# A Two-Helix Minibinder Against an Rrf2 Family Regulator

A tyrosine formed the landmark of this site on the target, an Rrf2 family transcriptional regulator. Both helices of a 70-residue minibinder leaned on its ring, as did the loop joining them.

Target sequence: MKISTRGRYALRMMLDLAEHYSDEYISLKEISKRQDISKKYMEQIIPMLNQGHLLRTAKGQHGGYRLARLPREITLREVVSCAEGGINIIDCLADEVNQCPRAETCMTLPIWEGLNKTINDYLESYTLQDILDRQASDMGTYVI

Starting binder: SRRSRGDSEADRERLEDVIEFLEDILEFANRFGGNRELARKLERYLEIFRRMLERIKEREKRRRKRRRRG

The predicted pose of the binder on its target:
């Protein structure tokens, strides 16, 4: 598994909404312009972010998107997990491991579980606000 | 147990994907800092998986050599 284009663009979209956090909704046109991500591509990402309860939406002329919670309340793990459909590095980390077809993989399962936990813990240790604070200190980076 | 060639290639590809993912995370860690203990754990895992990949590549070399000699 690798951080896909979807995961990177989801983070850029969420960071854009975090940077411009307010009570007002932001249109996809505005986000698309600032982030140079096509409106069509963002429309593919939005359902996953909504399913993860990361966005609020509004319809109409002044509609659009905003964060569902404060930037300090949303972690990188939440964003990446929603965009990637979970963070599991091998199939054997699924619910059932009755018959592992790969004996070597089964014998090393504790290593894979440890890695998976470490990745999730690392991503959980950052909020969107943490990224914004570092960007302001380091002359602004637009994307991860 | 029985292993097909496709299973061995899938194992190597998964390991390569995980290594690339760890490299991406560690590049992020170098840029943003923080949580160095977790970053060091990830570096240790990267080293372990690189060694595993090297062993798989050596086994594949020996198999190809045997087939060419056959």
């Amino acid at each position: 598994m690798k951080i896909s284009t979807r995961g990177r663009y989801a983070l850029r979209m969420m960071l854009d909404l975090a940077e411009h956090y307010s009570d007002e909704y932001i249109s996809l046109k505005e986000i698309s312009k600032r982030q140079d991500i096509s409106k069509k591509y963002m429309e593919q990402i939005i359902p996953m972010l909504n399913q993860g309860h990361l966005l609020r939406t509004a319809k109409g002329q002044h509609g659009g998107y905003r964060l569902a919670r404060l930037p300090r309340e949303i972690t990188l793990r939440e964003v990446v997990s929603c965009a990637e459909g979970g963070i599991n590095i091998i199939d054997c980390l699924a619910d059932e491991v009755n018959q592992c077809p790969r004996a070597e993989t089964c014998m090393t399962l504790p290593i894979w579980e440890g890695l998976n936990k470490t990745i999730n813990d690392y991503l959980e240790s950052y909020t969107l606000q943490d990224i914004l604070d570092r960007q302001a200190s380091d002359m602004g980076t637009y994307v991860i | 147990s029985r292993r097909s060639r496709g299973d061995s290639e899938a194992d190597r590809e998964r390991l390569e994907d995980v290594i690339e993912f760890l490299e991406d995370i560690l590049e992020f860690a170098n840029r943003f800092g923080g949580n160095r203990e977790l970053a060091r754990k990830l570096e240790r895992y990267l080293e372990i998986f690189r060694r595993m990949l090297e062993r798989i590549k050596e086994r594949e070399k020996r198999r190809r050599k045997r087939r060419r000699r056959g």

The tyrosine, Tyr122, lay on a target helix that also presented Ile111, Trp112, Leu115, Thr118 and Ile119. All structures and changes in binding described here were computed, not measured. Each mutant carried one edit and was compared with the baseline, the best design up to that point.

## The central hydrophobic face

What Leu42Gln produced was far weaker predicted binding. Leu42, in the binder's second helix, had rested against the target's Thr118, Ile119 and Tyr122, and the mutant could not be placed reliably. Glutamine probably brought a polar amide into a space with few hydrogen-bonding partners.

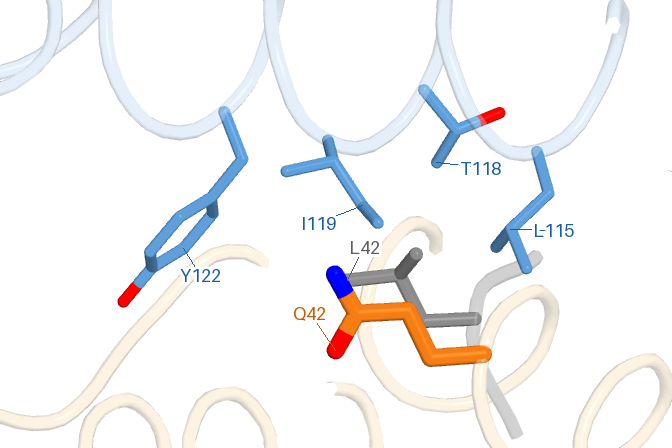
Leu42Gln beside target Leu115, Thr118, Ile119 and Tyr122, with the old side chain gray, the new one orange and the target's residues blue. Throughout, dashed lines are the polar contacts of just the one model drawn; only those that persist from model to model count as bonds in the text.

Introduced into the binder's first helix, Val18Ile lowered the predicted affinity. Val18 had fitted against the target's Ile89 and Trp112, whereas the mutant's position was uncertain. Isoleucine adds only one carbon, so this spot may have had little room to spare.

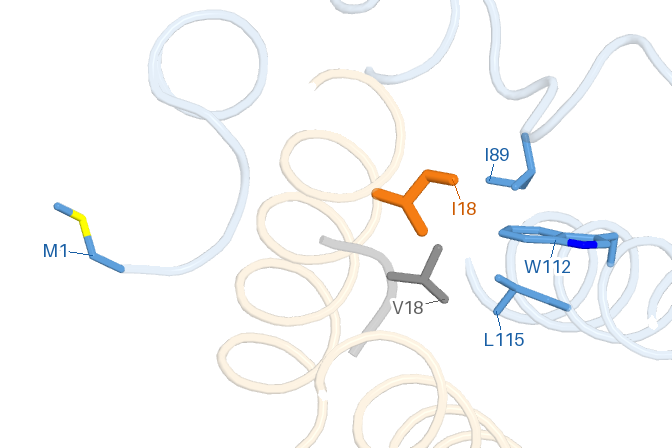
Val18Ile with target Met1, Ile89, Trp112 and Leu115.

The computed verdict on Tyr45Ser was far worse binding. From the second helix, Tyr45 had covered the target's Ile111, Gly114 and Leu115 and hydrogen-bonded to the backbone of Leu115. No dependable model of the mutant complex emerged. A glycine leaves a hollow on a helix where a ring can lie, and serine presumably had neither the area nor the reach to substitute.

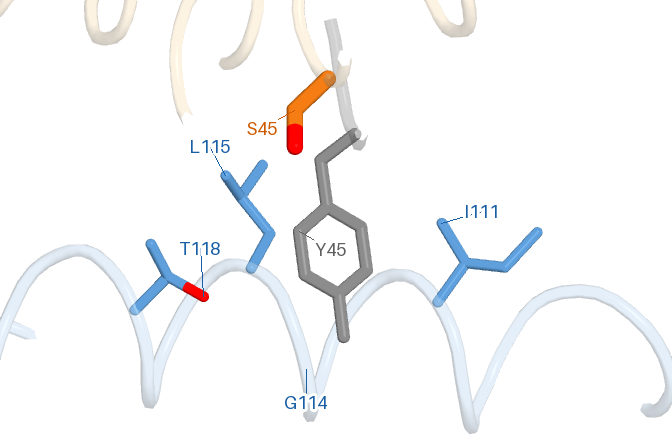
Tyr45Ser with target Ile111, Gly114, Leu115 and Thr118.

## The amino-terminal flank

Given Asp11Ser, the mutant was expected to bind about as well as the baseline. Asp11, in the first helix, had no persistent partner, and serine only grazed the target's Glu96. The distant hydrogen bond from binder Asn35 to target Ser125 also disappeared, at no evident cost. The starting design remained the baseline.

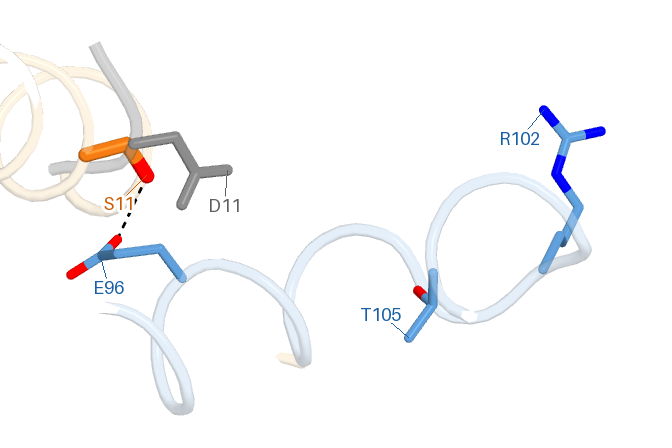
Asp11Ser with target Glu96, Arg102 and Thr105.

Arg3His left predicted binding essentially unaltered. Arg3, near the start of the first helix, had formed a salt bridge with the target's Glu104, while histidine merely brushed target Arg102. Exposed ion pairs compete with water and often contribute little, as seemed to be the case here.

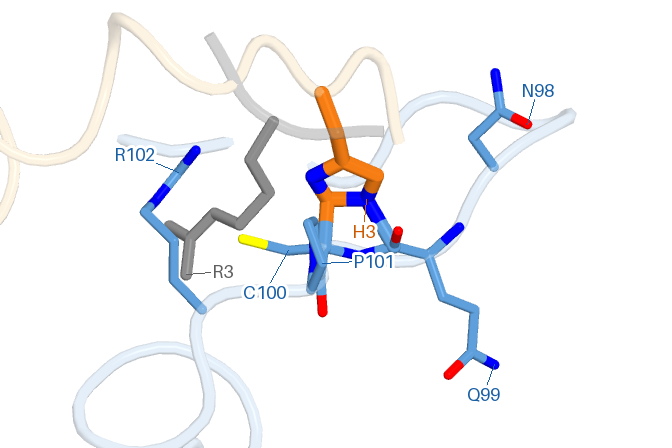
Arg3His near target Asn98 to Arg102, with the old binder laid onto the new pose.

## The second helix beside Tyr122

With Leu38Pro in the binder, the modelled affinity was compromised. Leu38 had lain against the target's Asp121 and Tyr122, and the mutant found no well-defined placement. Proline has less reach than leucine and constrains the backbone, and either property could have been responsible.

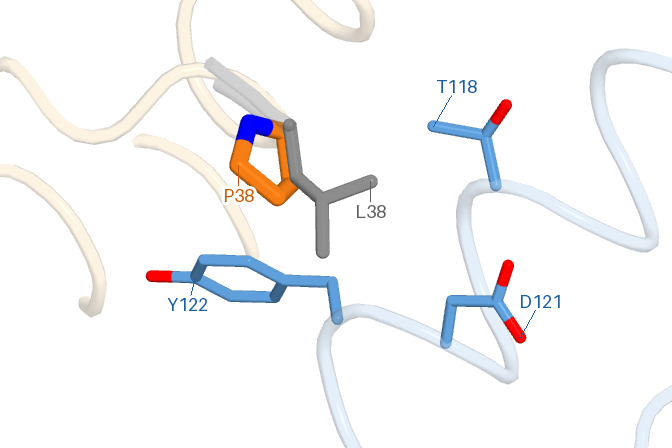
Leu38Pro with target Thr118, Asp121 and Tyr122.

In a word, the prediction for Ala39Gln was neutral. Old and new side chains alike only skimmed the target's Tyr122, suggesting that this position had space for a larger, polar group. Elsewhere, binder Glu20 settled against target Lys2, while binder Asn35 lost its contact with Tyr122 and its hydrogen bond to Ser125.

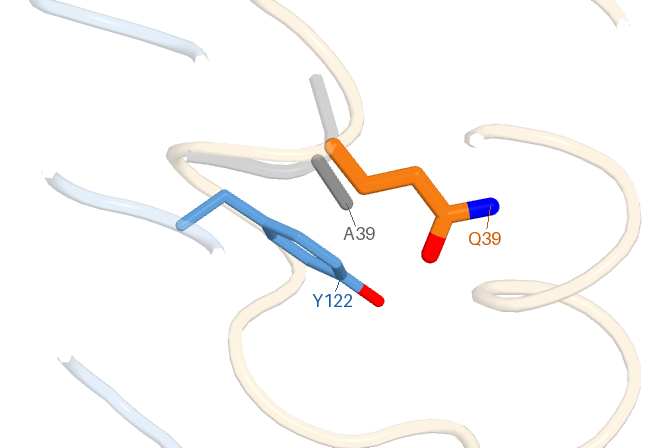
Ala39Gln beside target Tyr122.

The Leu42Thr mutant was expected to fall short of the baseline, though by less than Leu42Gln. Leucine's fit against the target's Thr118, Ile119 and Tyr122 again gave way to an uncertain complex. Threonine is shorter and glutamine longer, but both are polar, so the position appeared to need a hydrocarbon side chain.

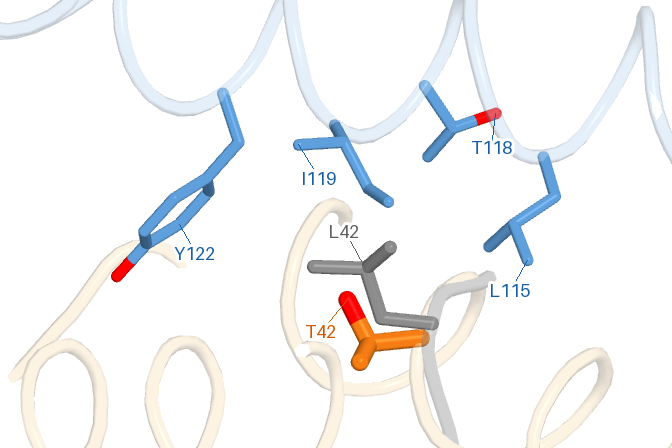
Leu42Thr with target Leu115, Thr118, Ile119 and Tyr122, the mutant laid onto the earlier design's pose.

## Along the first helix

Phe28Tyr produced weaker predicted binding. The binder's Phe28 had occupied a pocket lined by the target's Leu76, Tyr122, Tyr126, Ile131 and Ile144. The mutant could not be docked with confidence, but a hydroxyl at the ring's tip would plausibly be crowded there, or stripped of water without gaining a partner.

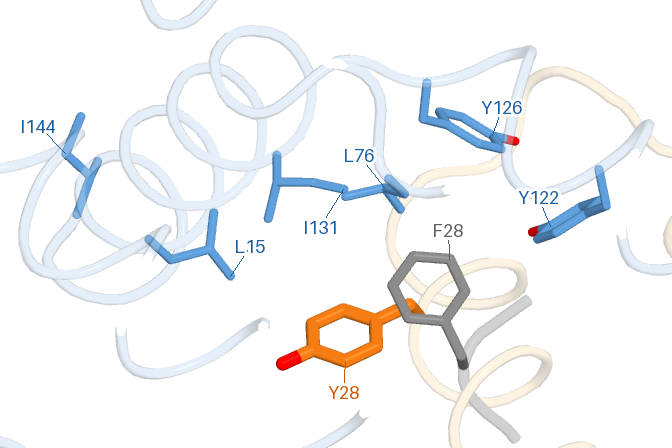
Phe28Tyr among target Leu15, Leu76, Tyr122, Tyr126, Ile131 and Ile144.

Placed in the binder, Val18Leu reduced the computed affinity. As with isoleucine, no trustworthy arrangement replaced valine's contacts with the target's Ile89 and Trp112. Both substitutes were hydrophobic but differently branched, which pointed to their shared extra bulk as the likely difficulty.

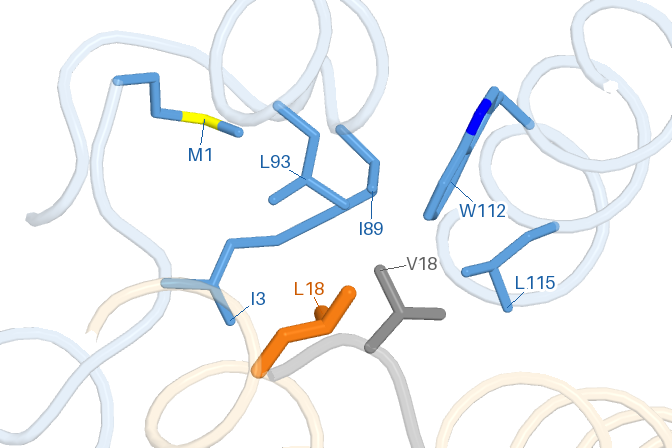
Val18Leu with target Met1, Ile3, Ile89, Leu93, Trp112 and Leu115.

Arg3Tyr was best summed up as neutral in its predicted effect. The salt bridge to the target's Glu104 vanished, and tyrosine found no lasting contact in exchange. Together with the histidine mutant, this suggested that the bridge was dispensable.

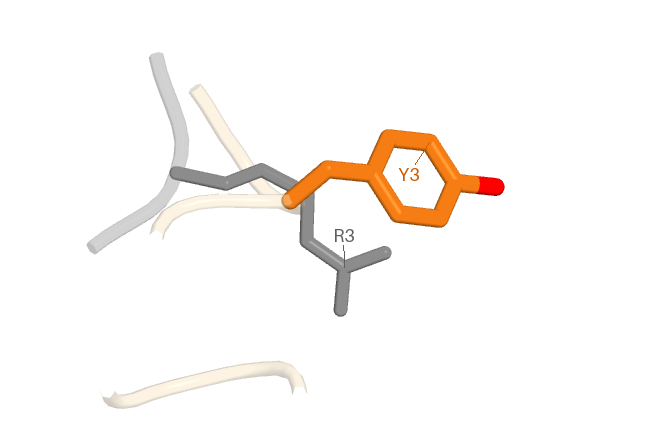
Arg3Tyr, with the old binder laid onto the new pose and no target residue close enough to be drawn.

Given Phe32Gln, the mutant was expected to bind less well than the baseline, which was still the starting design. At the end of the first helix, Phe32 had pressed against the target's Ile131 and Arg134, with a backbone hydrogen bond to the latter. The mutant's placement was unresolved, but an amide would probably be a poor cover for isoleucine and the hydrocarbon stem of arginine.

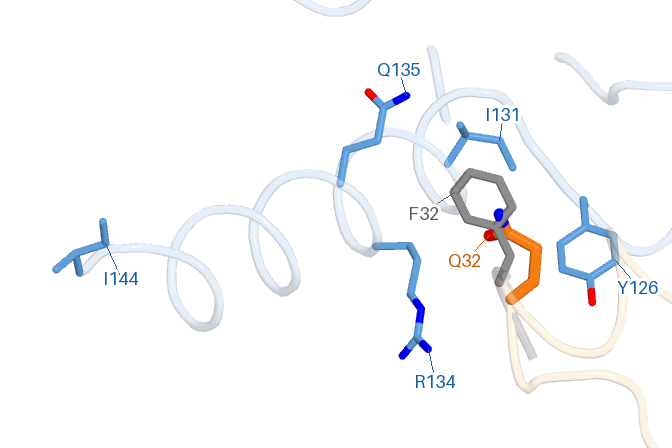
Phe32Gln with target Tyr126, Ile131, Arg134, Gln135 and Ile144.

What Leu15Ile produced was tighter predicted binding, and this mutant became the baseline. The binder's residue 15 touched the target's Trp112 both before and after the edit, so the contacts did not explain the gain.

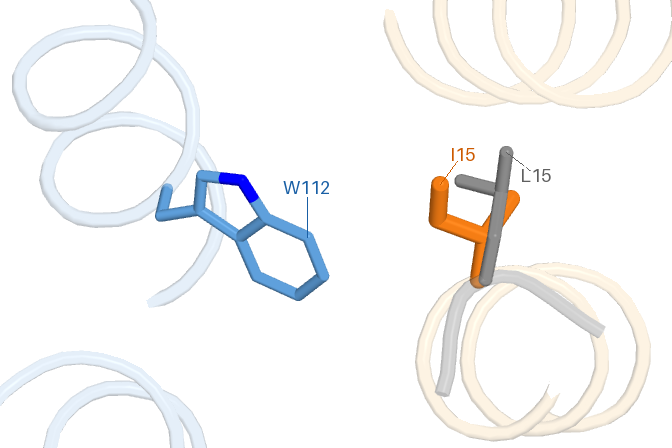
Leu15Ile beside target Trp112.

## The turn between the helices

Added to the Leu15Ile baseline, Asn35Arg improved the predicted affinity and was carried forward. In that baseline, Asn35 of the binder's loop had made only glancing contact with the target's Tyr122 and Ser125. Arginine lay along both residues and Tyr126, hydrogen-bonded to the side chain and backbone of Ser125, and formed a salt bridge with Asp130. Its long stem and charged tip apparently suited this boundary between aromatic and polar surface.

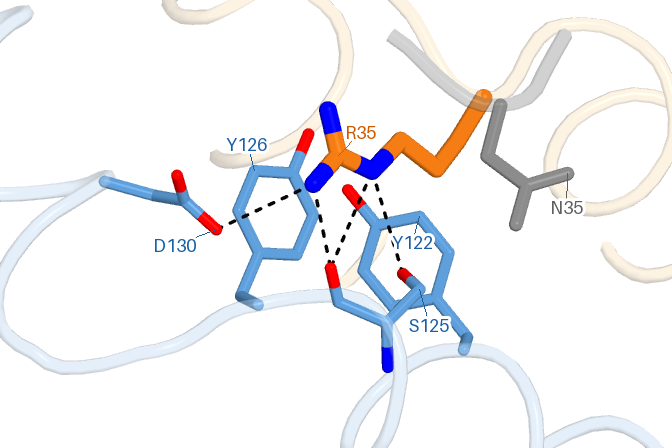
Asn35Arg with target Tyr122, Ser125, Tyr126 and Asp130.

In a word, the prediction for Arg35Gln was worse, so arginine stayed. Glutamine kept the contacts with the target's Tyr122, Ser125 and Tyr126 but lost the hydrogen bonds and the salt bridge. Arginine's advantage therefore seemed to lie in its tip, although this mutant could not separate charge from hydrogen bonding.

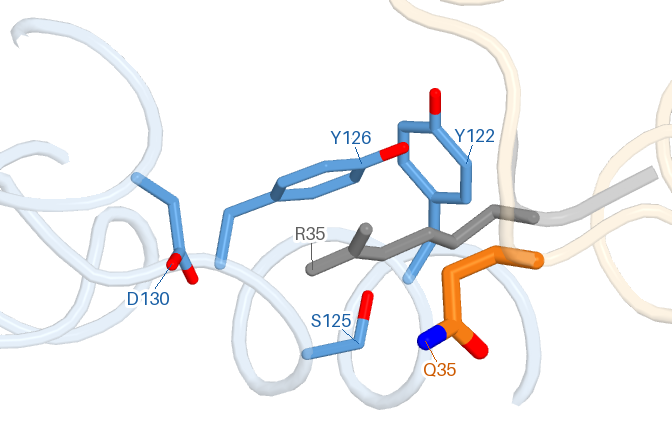
Arg35Gln with target Tyr122, Ser125, Tyr126 and Asp130.

Given Phe32Met, the mutant was expected to surpass the baseline containing Ile15 and Arg35, and the edit was kept. In that baseline, Phe32 had touched the target's Ile131 and Arg134 but no longer made its backbone hydrogen bond. Methionine retained both contacts, reached Tyr126 and restored the bond to Arg134, while binder Gly33 lost a backbone hydrogen bond to Tyr126. Glutamine, tried on the starting design, is also flexible, so the benefit probably required a chain that was nonpolar as well as pliable.

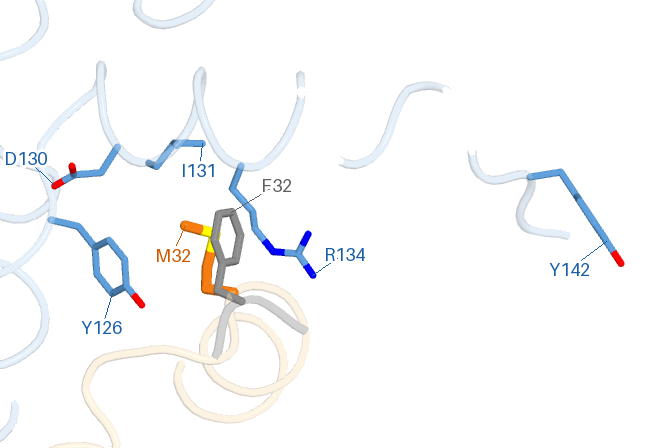
Phe32Met with target Tyr126, Asp130, Ile131, Arg134 and Tyr142.

## What the target wants from a binder

The best design combined Leu15Ile, Asn35Arg and Phe32Met. It was predicted to bind far better than the starting design, and its interface was modelled with confidence.

Final binder: SRRSRGDSEADRERIEDVIEFLEDILEFANRMGGRRELARKLERYLEIFRRMLERIKEREKRRRKRRRRG

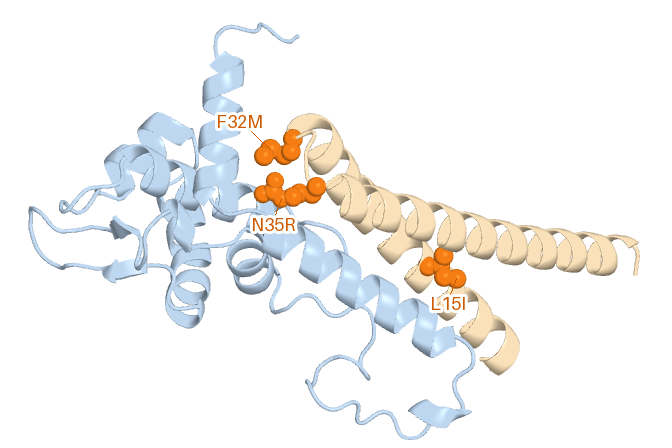
The whole final complex, with the target pale blue, the binder pale orange and the side chains that differ from the start as orange spheres.

The predictions favored a closely fitted hydrophobic face along the target's helix. On the binder, this meant a small valine at 18 against Trp112, phenylalanine at 28 in the pocket by Leu76 and Ile131, leucines at 38 and 42 beside Tyr122, and tyrosine at 45 over Gly114 and Leu115. Binder Phe21, Leu22, Ile25 and Phe49 extended this face but were never varied. Isoleucine was preferred to leucine at 15, although it made no steady target contact in the final model.

Near the binder's turn, the predictions favored a flexible nonpolar side chain at 32 and an arginine at 35, able to reach the target's Ser125 and Asp130. Binder positions 3, 11 and 39 were indifferent to the substitutions tried. The edits to avoid, on this computed evidence, were extra bulk at 18, a ring hydroxyl at 28, polar side chains at 32 or 42, a shorter neutral amide in place of Arg35, proline at 38 and a small residue in place of Tyr45.